# Side-chain changes in a minibinder against a GNAT family N-acetyltransferase

Target, a GNAT family N-acetyltransferase: MSQRGFEVRRTTEDDWAEVRALRLEMLTDTPLAYLETLEHAHRRSEAEWRAWAREGSSASSITVAAIADDGRWVGTMLSKVPVGSPGAFLYGVYVAPSHRGRAAGVTDALLDEIEAWAAGRGDTLSLEVHEHNARAIAAYRARGFTETGTTRPYPLDRTTRELEMRKHLTSPAR

Starting minibinder: KTEDERNAKRYYRDLEKLVQIFQQEVDLHPNSKKAPKIRETLKTLRKYLSLMRNGKTNAAILREIREYIEKVMEEFFPP

The two are predicted to dock like this:
Amino acid sequence: MSQRGFEVRRTTEDDWAEVRALRLEMLTDTPLAYLETLEHAHRRSEAEWRAWAREGSSASSITVAAIADDGRWVGTMLSKVPVGSPGAFLYGVYVAPSHRGRAAGVTDALLDEIEAWAAGRGDTLSLEVHEHNARAIAAYRARGFTETGTTRPYPLDRTTRELEMRKHLTSPAR
Amino acid sequence: KTEDERNAKRYYRDLEKLVQIFQQEVDLHPNSKKAPKIRETLKTLRKYLSLMRNGKTNAAILREIREYIEKVMEEFFPP
């Protein structure tokens, strides 16, 4: 039993069923926060889910999951370095409603792992967040992210925008 | 560096989002009236992603990519 009631670790190929289950939960809970639809996710093959889960432990990307003591997956985050970027980007952020907030500690634990990974790959960690997602924006600010001033139209509703936020990372010795 | 060169990572992300949206649309609606045009658009989007992944871009190609993204947004996602 972990001290905080959950553990955080990178995904592996054998996690594919849990990766799928959490992805379907994400798309059911917050369908407008992601470009993929629930219908499309249901059509993905096991081979596709295995590939996704496997990439979480690859050299070029990280996916972390927060796993409660009862085995339930309660949060996830993904990062990689886009082509031409001087630093990593954060993607695929989801925390189950039951584990949201600073007291639960899941968001902080996932970000700690992502930031540690990203610090070996550049001086910054960046993300995009929908302008109306006030809770996520507030959480990122509390973690030291600031808006860069760059925005882009949200492709699925061009009357709204995605905001870019960035955090400067303290690199450990390499 | 030109503005396009400074924005290359954003263009790359834009291309990835458009590929995701359009591939999903064709997967779900392979026989729609829009599907042939979407497949042609996907081919071009993937060509640009390949150029960027292989380091085959310069300021002129990045401008071409930006202009293509704007064209796709105007055609498929008008205001």

Every structure and outcome here came from computational prediction, and none was measured in a laboratory.

## p.Arg10Lys and p.Phe77Asp

Together, p.Arg10Lys and p.Phe77Asp made predicted binding far weaker than in the starting design, which remained the template. Binder Arg10, in helix 1, had rested against the target's like-charged Arg152, while loop residue Phe77 had lain against target Arg158. The variant could not be placed reliably on the target, and neither change could be blamed alone.

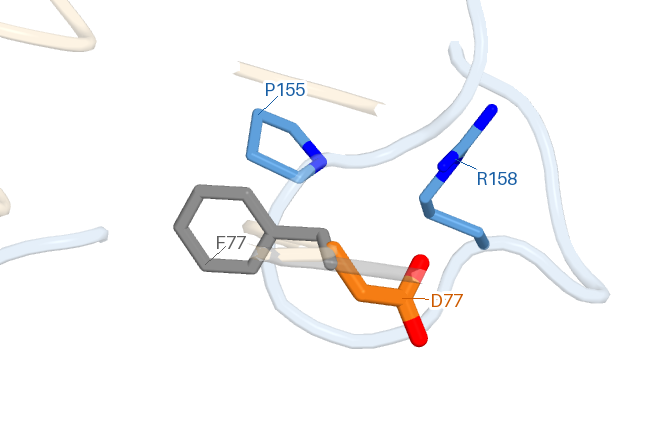
The p.Phe77Asp change laid onto the earlier pose near target Pro155 and Arg158, with the old side chain gray, the new one orange and target residues blue. In every panel, a dashed line is a polar contact in that particular model; some don't hold up in repeat predictions, and the text doesn't count them.

## p.Arg10Tyr

With p.Arg10Tyr, predicted affinity was much higher. Arginine had held a positive charge beside target Arg152. Tyrosine kept that contact without the charge, and also hydrogen-bonded to target Thr150 and Glu164. Relief of repulsion and the new polar contacts probably both helped. This variant became the template.

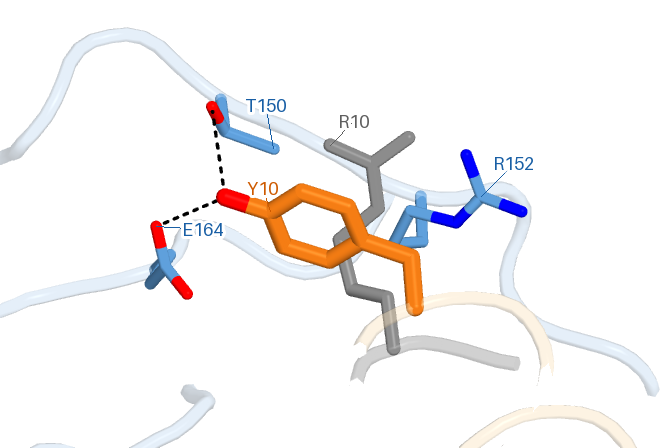
The p.Arg10Tyr change beside target Thr150, Arg152 and Glu164.

## p.Glu74Gln

The helix 3 change p.Glu74Gln left predicted binding essentially unchanged. Both side chains only grazed target Arg158, so the negative charge apparently contributed little. The template kept Glu74.

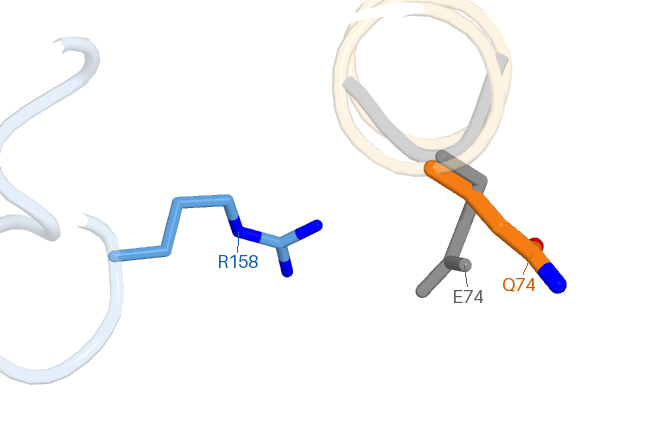
The p.Glu74Gln change near target Arg158.

## p.Arg13Ser

Predicted binding became much weaker with p.Arg13Ser. In helix 1, binder Arg13 had leaned on target Phe89 and formed salt bridges with Glu128 and Glu164. Serine scarcely reached Glu128 and was probably too short to fill the site. The change was dropped.

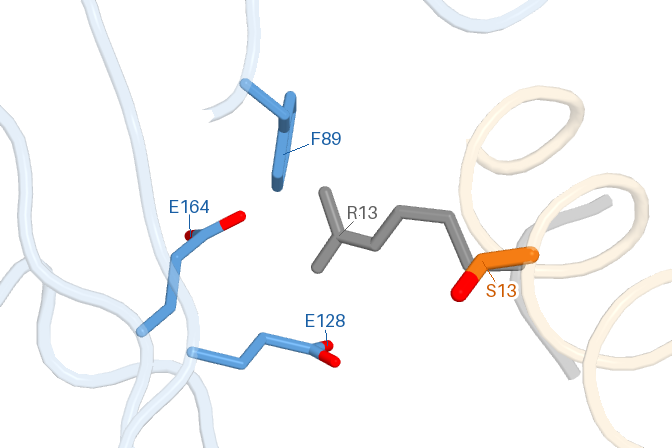
The p.Arg13Ser change with target Phe89, Glu128 and Glu164.

## p.Arg53Gln

In helix 2, p.Arg53Gln made no appreciable difference to predicted affinity. Glutamine touched target Val83 as arginine had, suggesting that this contact needed no charge. The template stayed as it was.

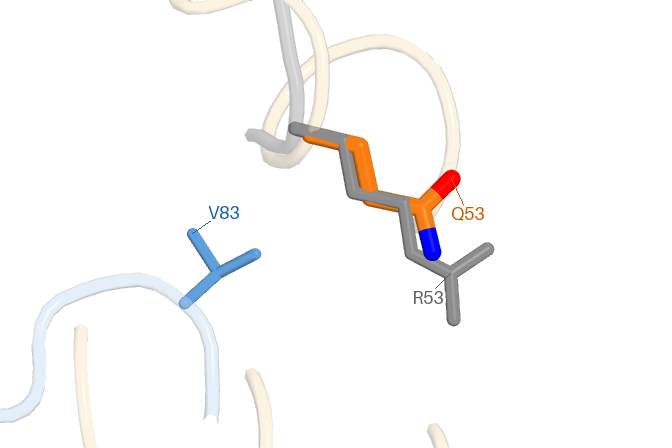
The p.Arg53Gln change next to target Val83.

## p.Tyr10Trp

The p.Tyr10Trp variant had far lower predicted affinity. Tryptophan still touched target Thr150, Arg152 and Glu164 and also reached Phe89 and Glu128, but the tyrosine's hydrogen bonds disappeared. Binder Arg13 also lost its contact with target Phe89 and its salt bridge to Glu164. The larger ring may have crowded its neighbor while sacrificing a useful hydroxyl. Tyr10 was retained.

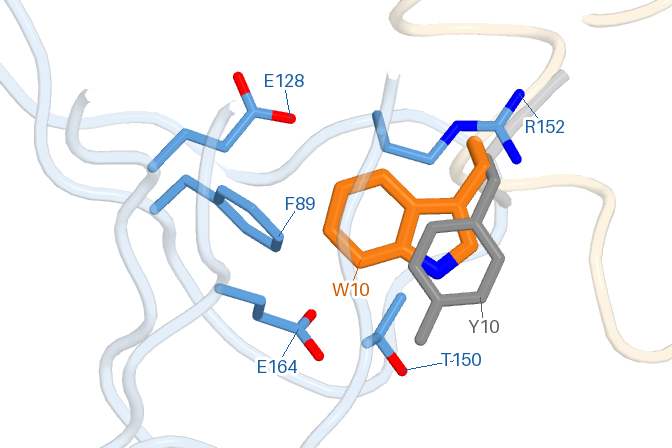
The p.Tyr10Trp change among target Phe89, Glu128, Thr150, Arg152 and Glu164.

## p.Arg13Met

Predicted binding was stronger with p.Arg13Met. Methionine gave up arginine's salt bridges and settled against target Pro82, Phe89 and Glu128. A flexible, nonpolar chain plausibly suited the proline and phenylalanine rings, filling space that serine could not without the cost of burying a charge. The new template carried Tyr10 and Met13.

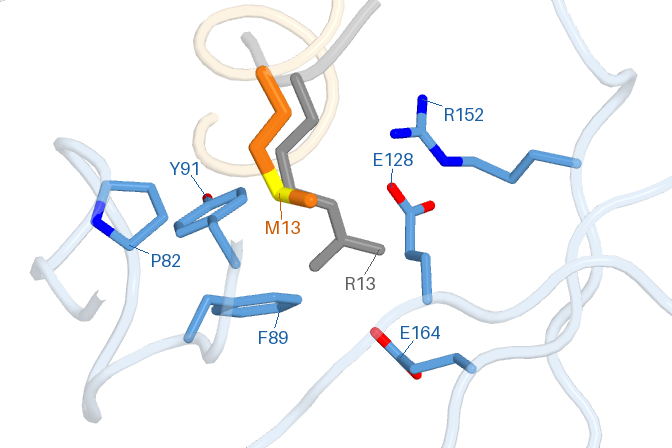
The p.Arg13Met change with target residues including Pro82, Phe89, Glu128 and Glu164.

## p.Tyr12Leu and p.Met13Arg

Combining p.Tyr12Leu with p.Met13Arg lowered predicted affinity sharply. In the template's helix 1, Tyr12 had covered target Pro82 and Val83, while Met13 had met Pro82, Phe89 and Glu128. No dependable arrangement emerged for the variant, so its contacts could not be read. Arginine had already proved less favorable at position 13, but leucine's share of the loss was unknown. Neither change was kept.

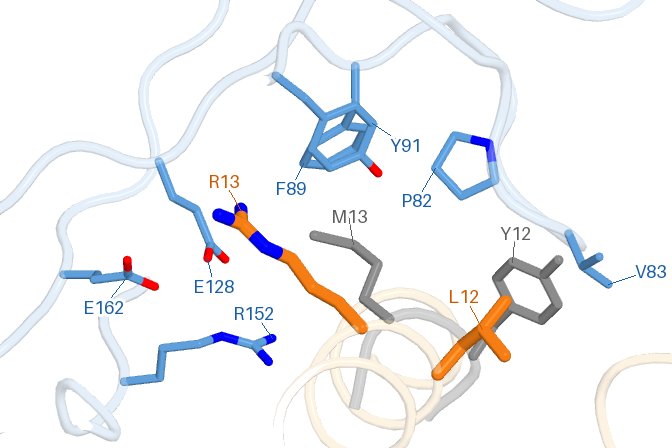
The p.Tyr12Leu and p.Met13Arg changes with target residues including Pro82, Val83, Phe89 and Glu128.

## p.Met52Tyr

The helix 2 change p.Met52Tyr weakened predicted binding. Both side chains contacted target Val83, and elsewhere binder Lys17 was no longer close to the like-charged target Arg152. These contacts did not explain the loss. Met52 stayed in the template.

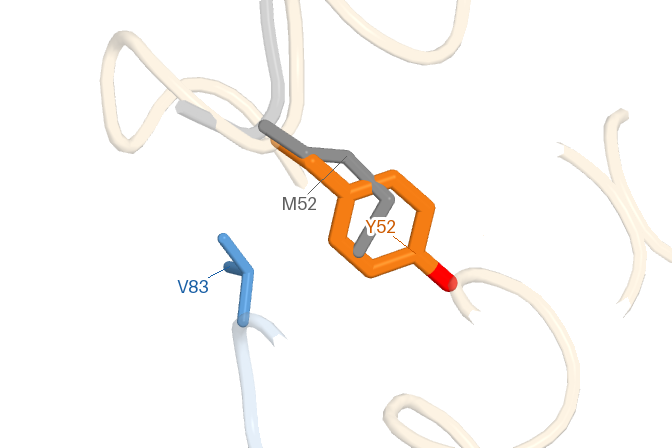
The p.Met52Tyr change beside target Val83.

## p.Met13Tyr

Much lower predicted affinity followed p.Met13Tyr. Tyrosine still met target Pro82 and Phe89 but lost the contact with Glu128, and binder Glu16 lost its salt bridge to target Lys80. A rigid ring perhaps fitted less well than the flexible chains of methionine or arginine. The template kept Met13.

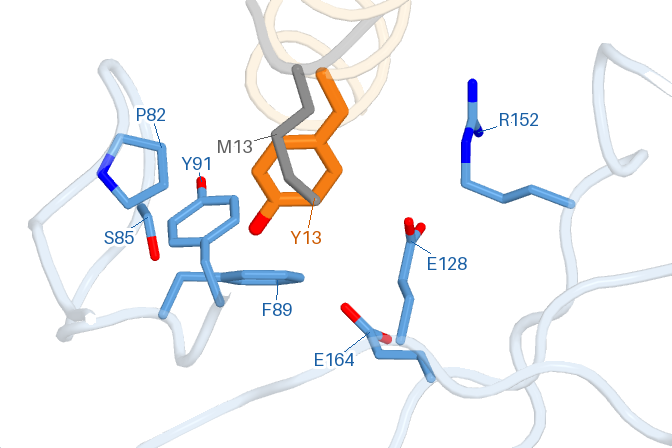
The p.Met13Tyr change with target residues including Pro82, Phe89, Tyr91 and Glu128.

## p.Lys9Phe

Predicted affinity was about the same with p.Lys9Phe. In helix 1, binder Lys9 had touched target Gly84 and Ser85, close to the like-charged Arg166. Phenylalanine removed that charge and added contacts with target Pro86 and Phe89, but binder Met52 lost touch with target Val83. Gains and losses may have cancelled, and the change was not carried forward.

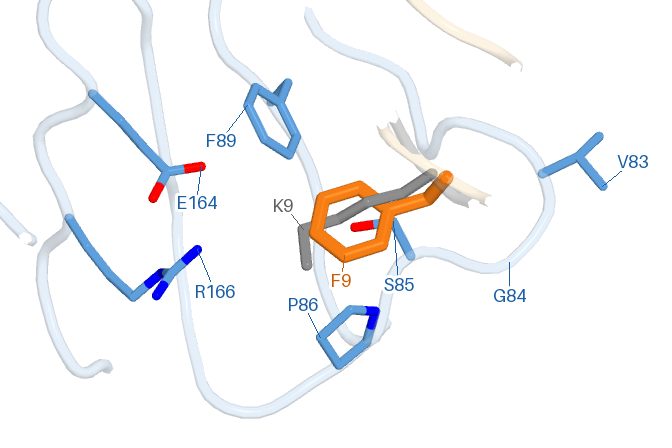
The p.Lys9Phe change with target residues including Gly84, Ser85, Pro86, Phe89 and Arg166.

## p.Tyr12Ala and p.Gln24Val

The variant carrying p.Tyr12Ala and p.Gln24Val was predicted to bind far more weakly. Alanine kept contact with target Val83 but not Pro82. Farther along helix 1, Gln24 had hydrogen-bonded to the backbone of target Leu35 and Thr37. Valine's nonpolar side chain could not do so, although it still touched target Glu36 and His40. Either loss could have mattered, and both changes were dropped.

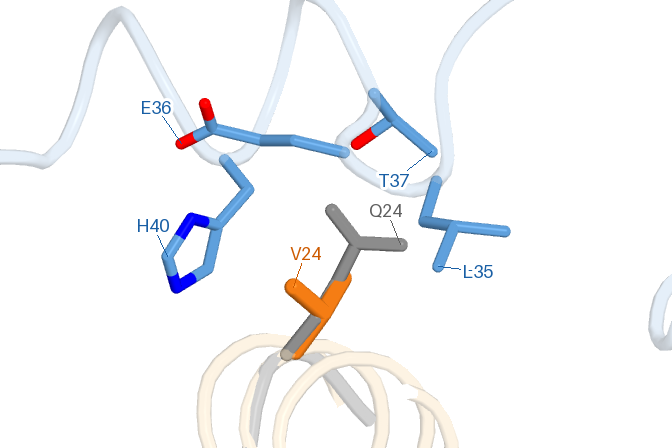
The p.Gln24Val change with target Leu35, Glu36, Thr37 and His40.

## p.Tyr12Val

On its own, p.Tyr12Val made predicted binding much weaker. Valine reached target Val83 but missed Pro82. The salt bridge from binder Glu16 to target Lys80 also vanished, as did the contact between binder Met52 and target Val83. The tyrosine ring probably both covered this target loop and steadied nearby contacts, and it stayed in the template.

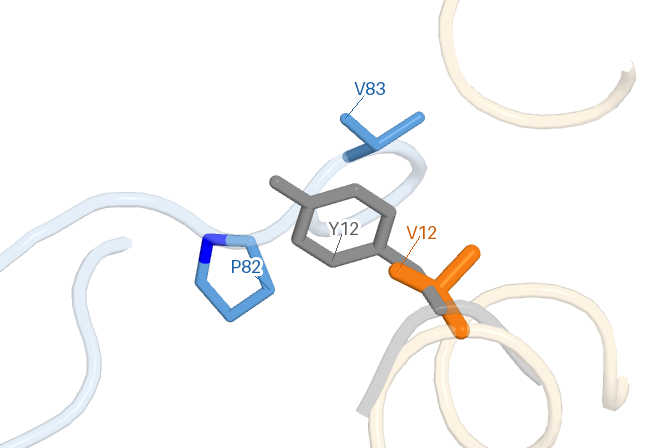
The p.Tyr12Val change beside target Pro82 and Val83.

## p.Ile21Leu and p.Met73Trp

Pairing p.Ile21Leu with p.Met73Trp gave higher predicted affinity. In helix 1, leucine lay against target Leu35 as isoleucine had. In helix 3, tryptophan kept methionine's contact with target Arg158 and extended to Pro155, although binder Phe77 lost its backbone hydrogen bond to Arg158. The broad ring may have covered this loop better, but neither change was tested alone. Both entered the template.

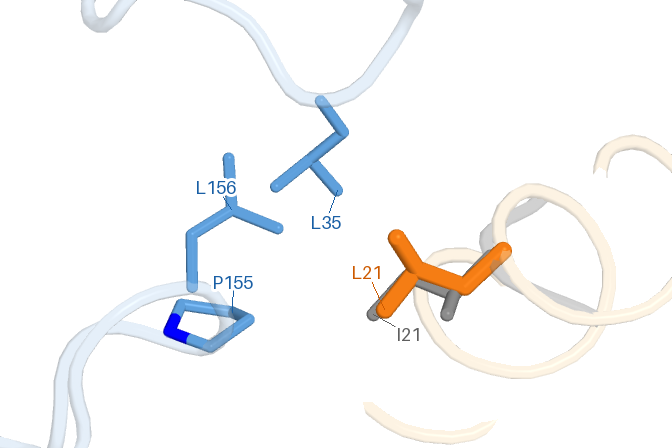
The p.Ile21Leu change near target Leu35, Pro155 and Leu156.

## p.Tyr12Arg and p.Met52His

With p.Tyr12Arg and p.Met52His, predicted affinity fell steeply. Binder Tyr12 and Met52 had both rested on target Val83, with Tyr12 also covering Pro82. More polar side chains may have suited this nonpolar patch poorly, but the variant's placement was too uncertain to show new contacts. The template was retained.

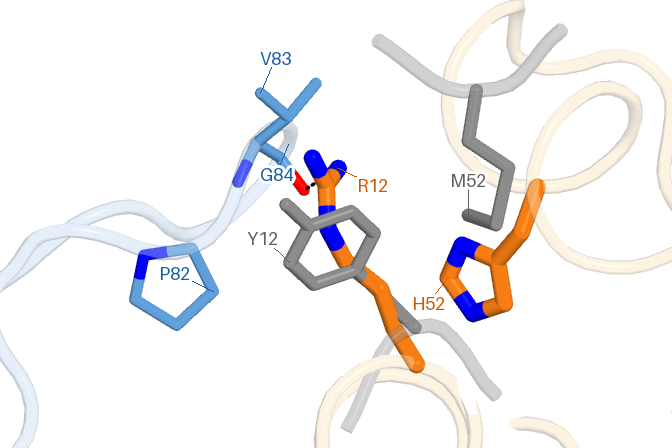
The p.Tyr12Arg and p.Met52His changes with target Pro82, Val83 and Gly84.

## p.Pro79Tyr

At the binder's C terminus, p.Pro79Tyr left predicted binding much as it was. Proline had only brushed target Thr159, whereas tyrosine lay against target Arg158, and binder Phe77 regained its backbone hydrogen bond to that arginine. These additions brought no evident benefit, and the change was not kept.

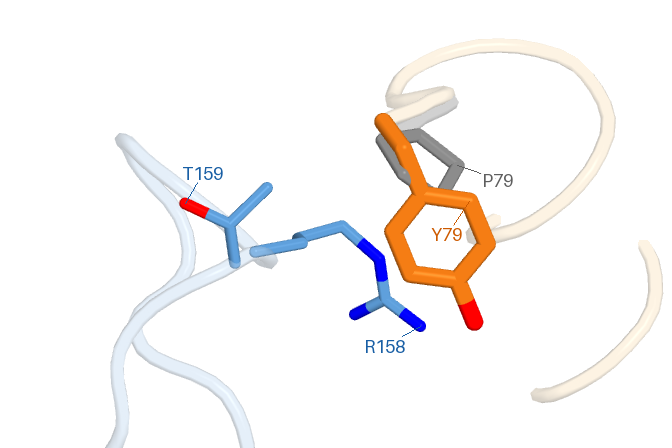
The p.Pro79Tyr change near target Arg158 and Thr159.

## The final design: p.Arg10Tyr, p.Arg13Met, p.Ile21Leu and p.Met73Trp

The best design carried these four changes. Its interface was modelled with confidence, and its predicted binding was far stronger than that of the starting design.

Final sequence: KTEDERNAKYYYMDLEKLVQLFQQEVDLHPNSKKAPKIRETLKTLRKYLSLMRNGKTNAAILREIREYIEKVWEEFFPP

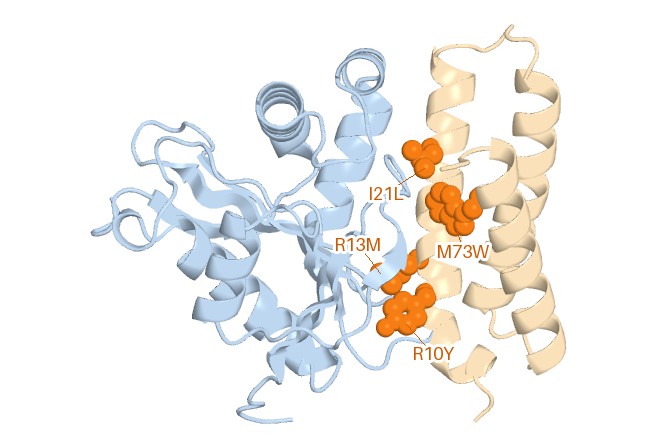
The whole final complex, with the target pale blue, the binder pale orange and side chains that differ from the start as orange spheres.

## What the predictions favored against this target

Helix 1 carried most of the interface, and the clearest preferences lay at binder positions 10, 12 and 13. The predictions favored tyrosine at 10, a neutral ring that could lie against target Arg152 and hydrogen-bond to Glu164. They favored another tyrosine at 12, spanning target Pro82 and Val83, and a long, flexible, nonpolar methionine at 13, against target Pro82 and Phe89.

Around this core, binder Met52 was preferred to tyrosine, and Leu21 and Trp73 were favored as a pair. Binder Gln24 supplied hydrogen bonds to the target's backbone, though it was never changed alone. Binder Asp14, Glu16 and Lys17 formed salt bridges, and Asp27 and Leu28 met the target helix bearing His40 and Arg43, but these positions went untested.

The predictions argued against a positive charge or tryptophan at binder position 10, a small side chain at 12, and either a very short side chain or a rigid ring at 13. The changes tried at 9, 53, 74 and 79 made little difference, even when they added contacts. Matching each site's shape and chemistry appeared to matter more than simply touching more of the target.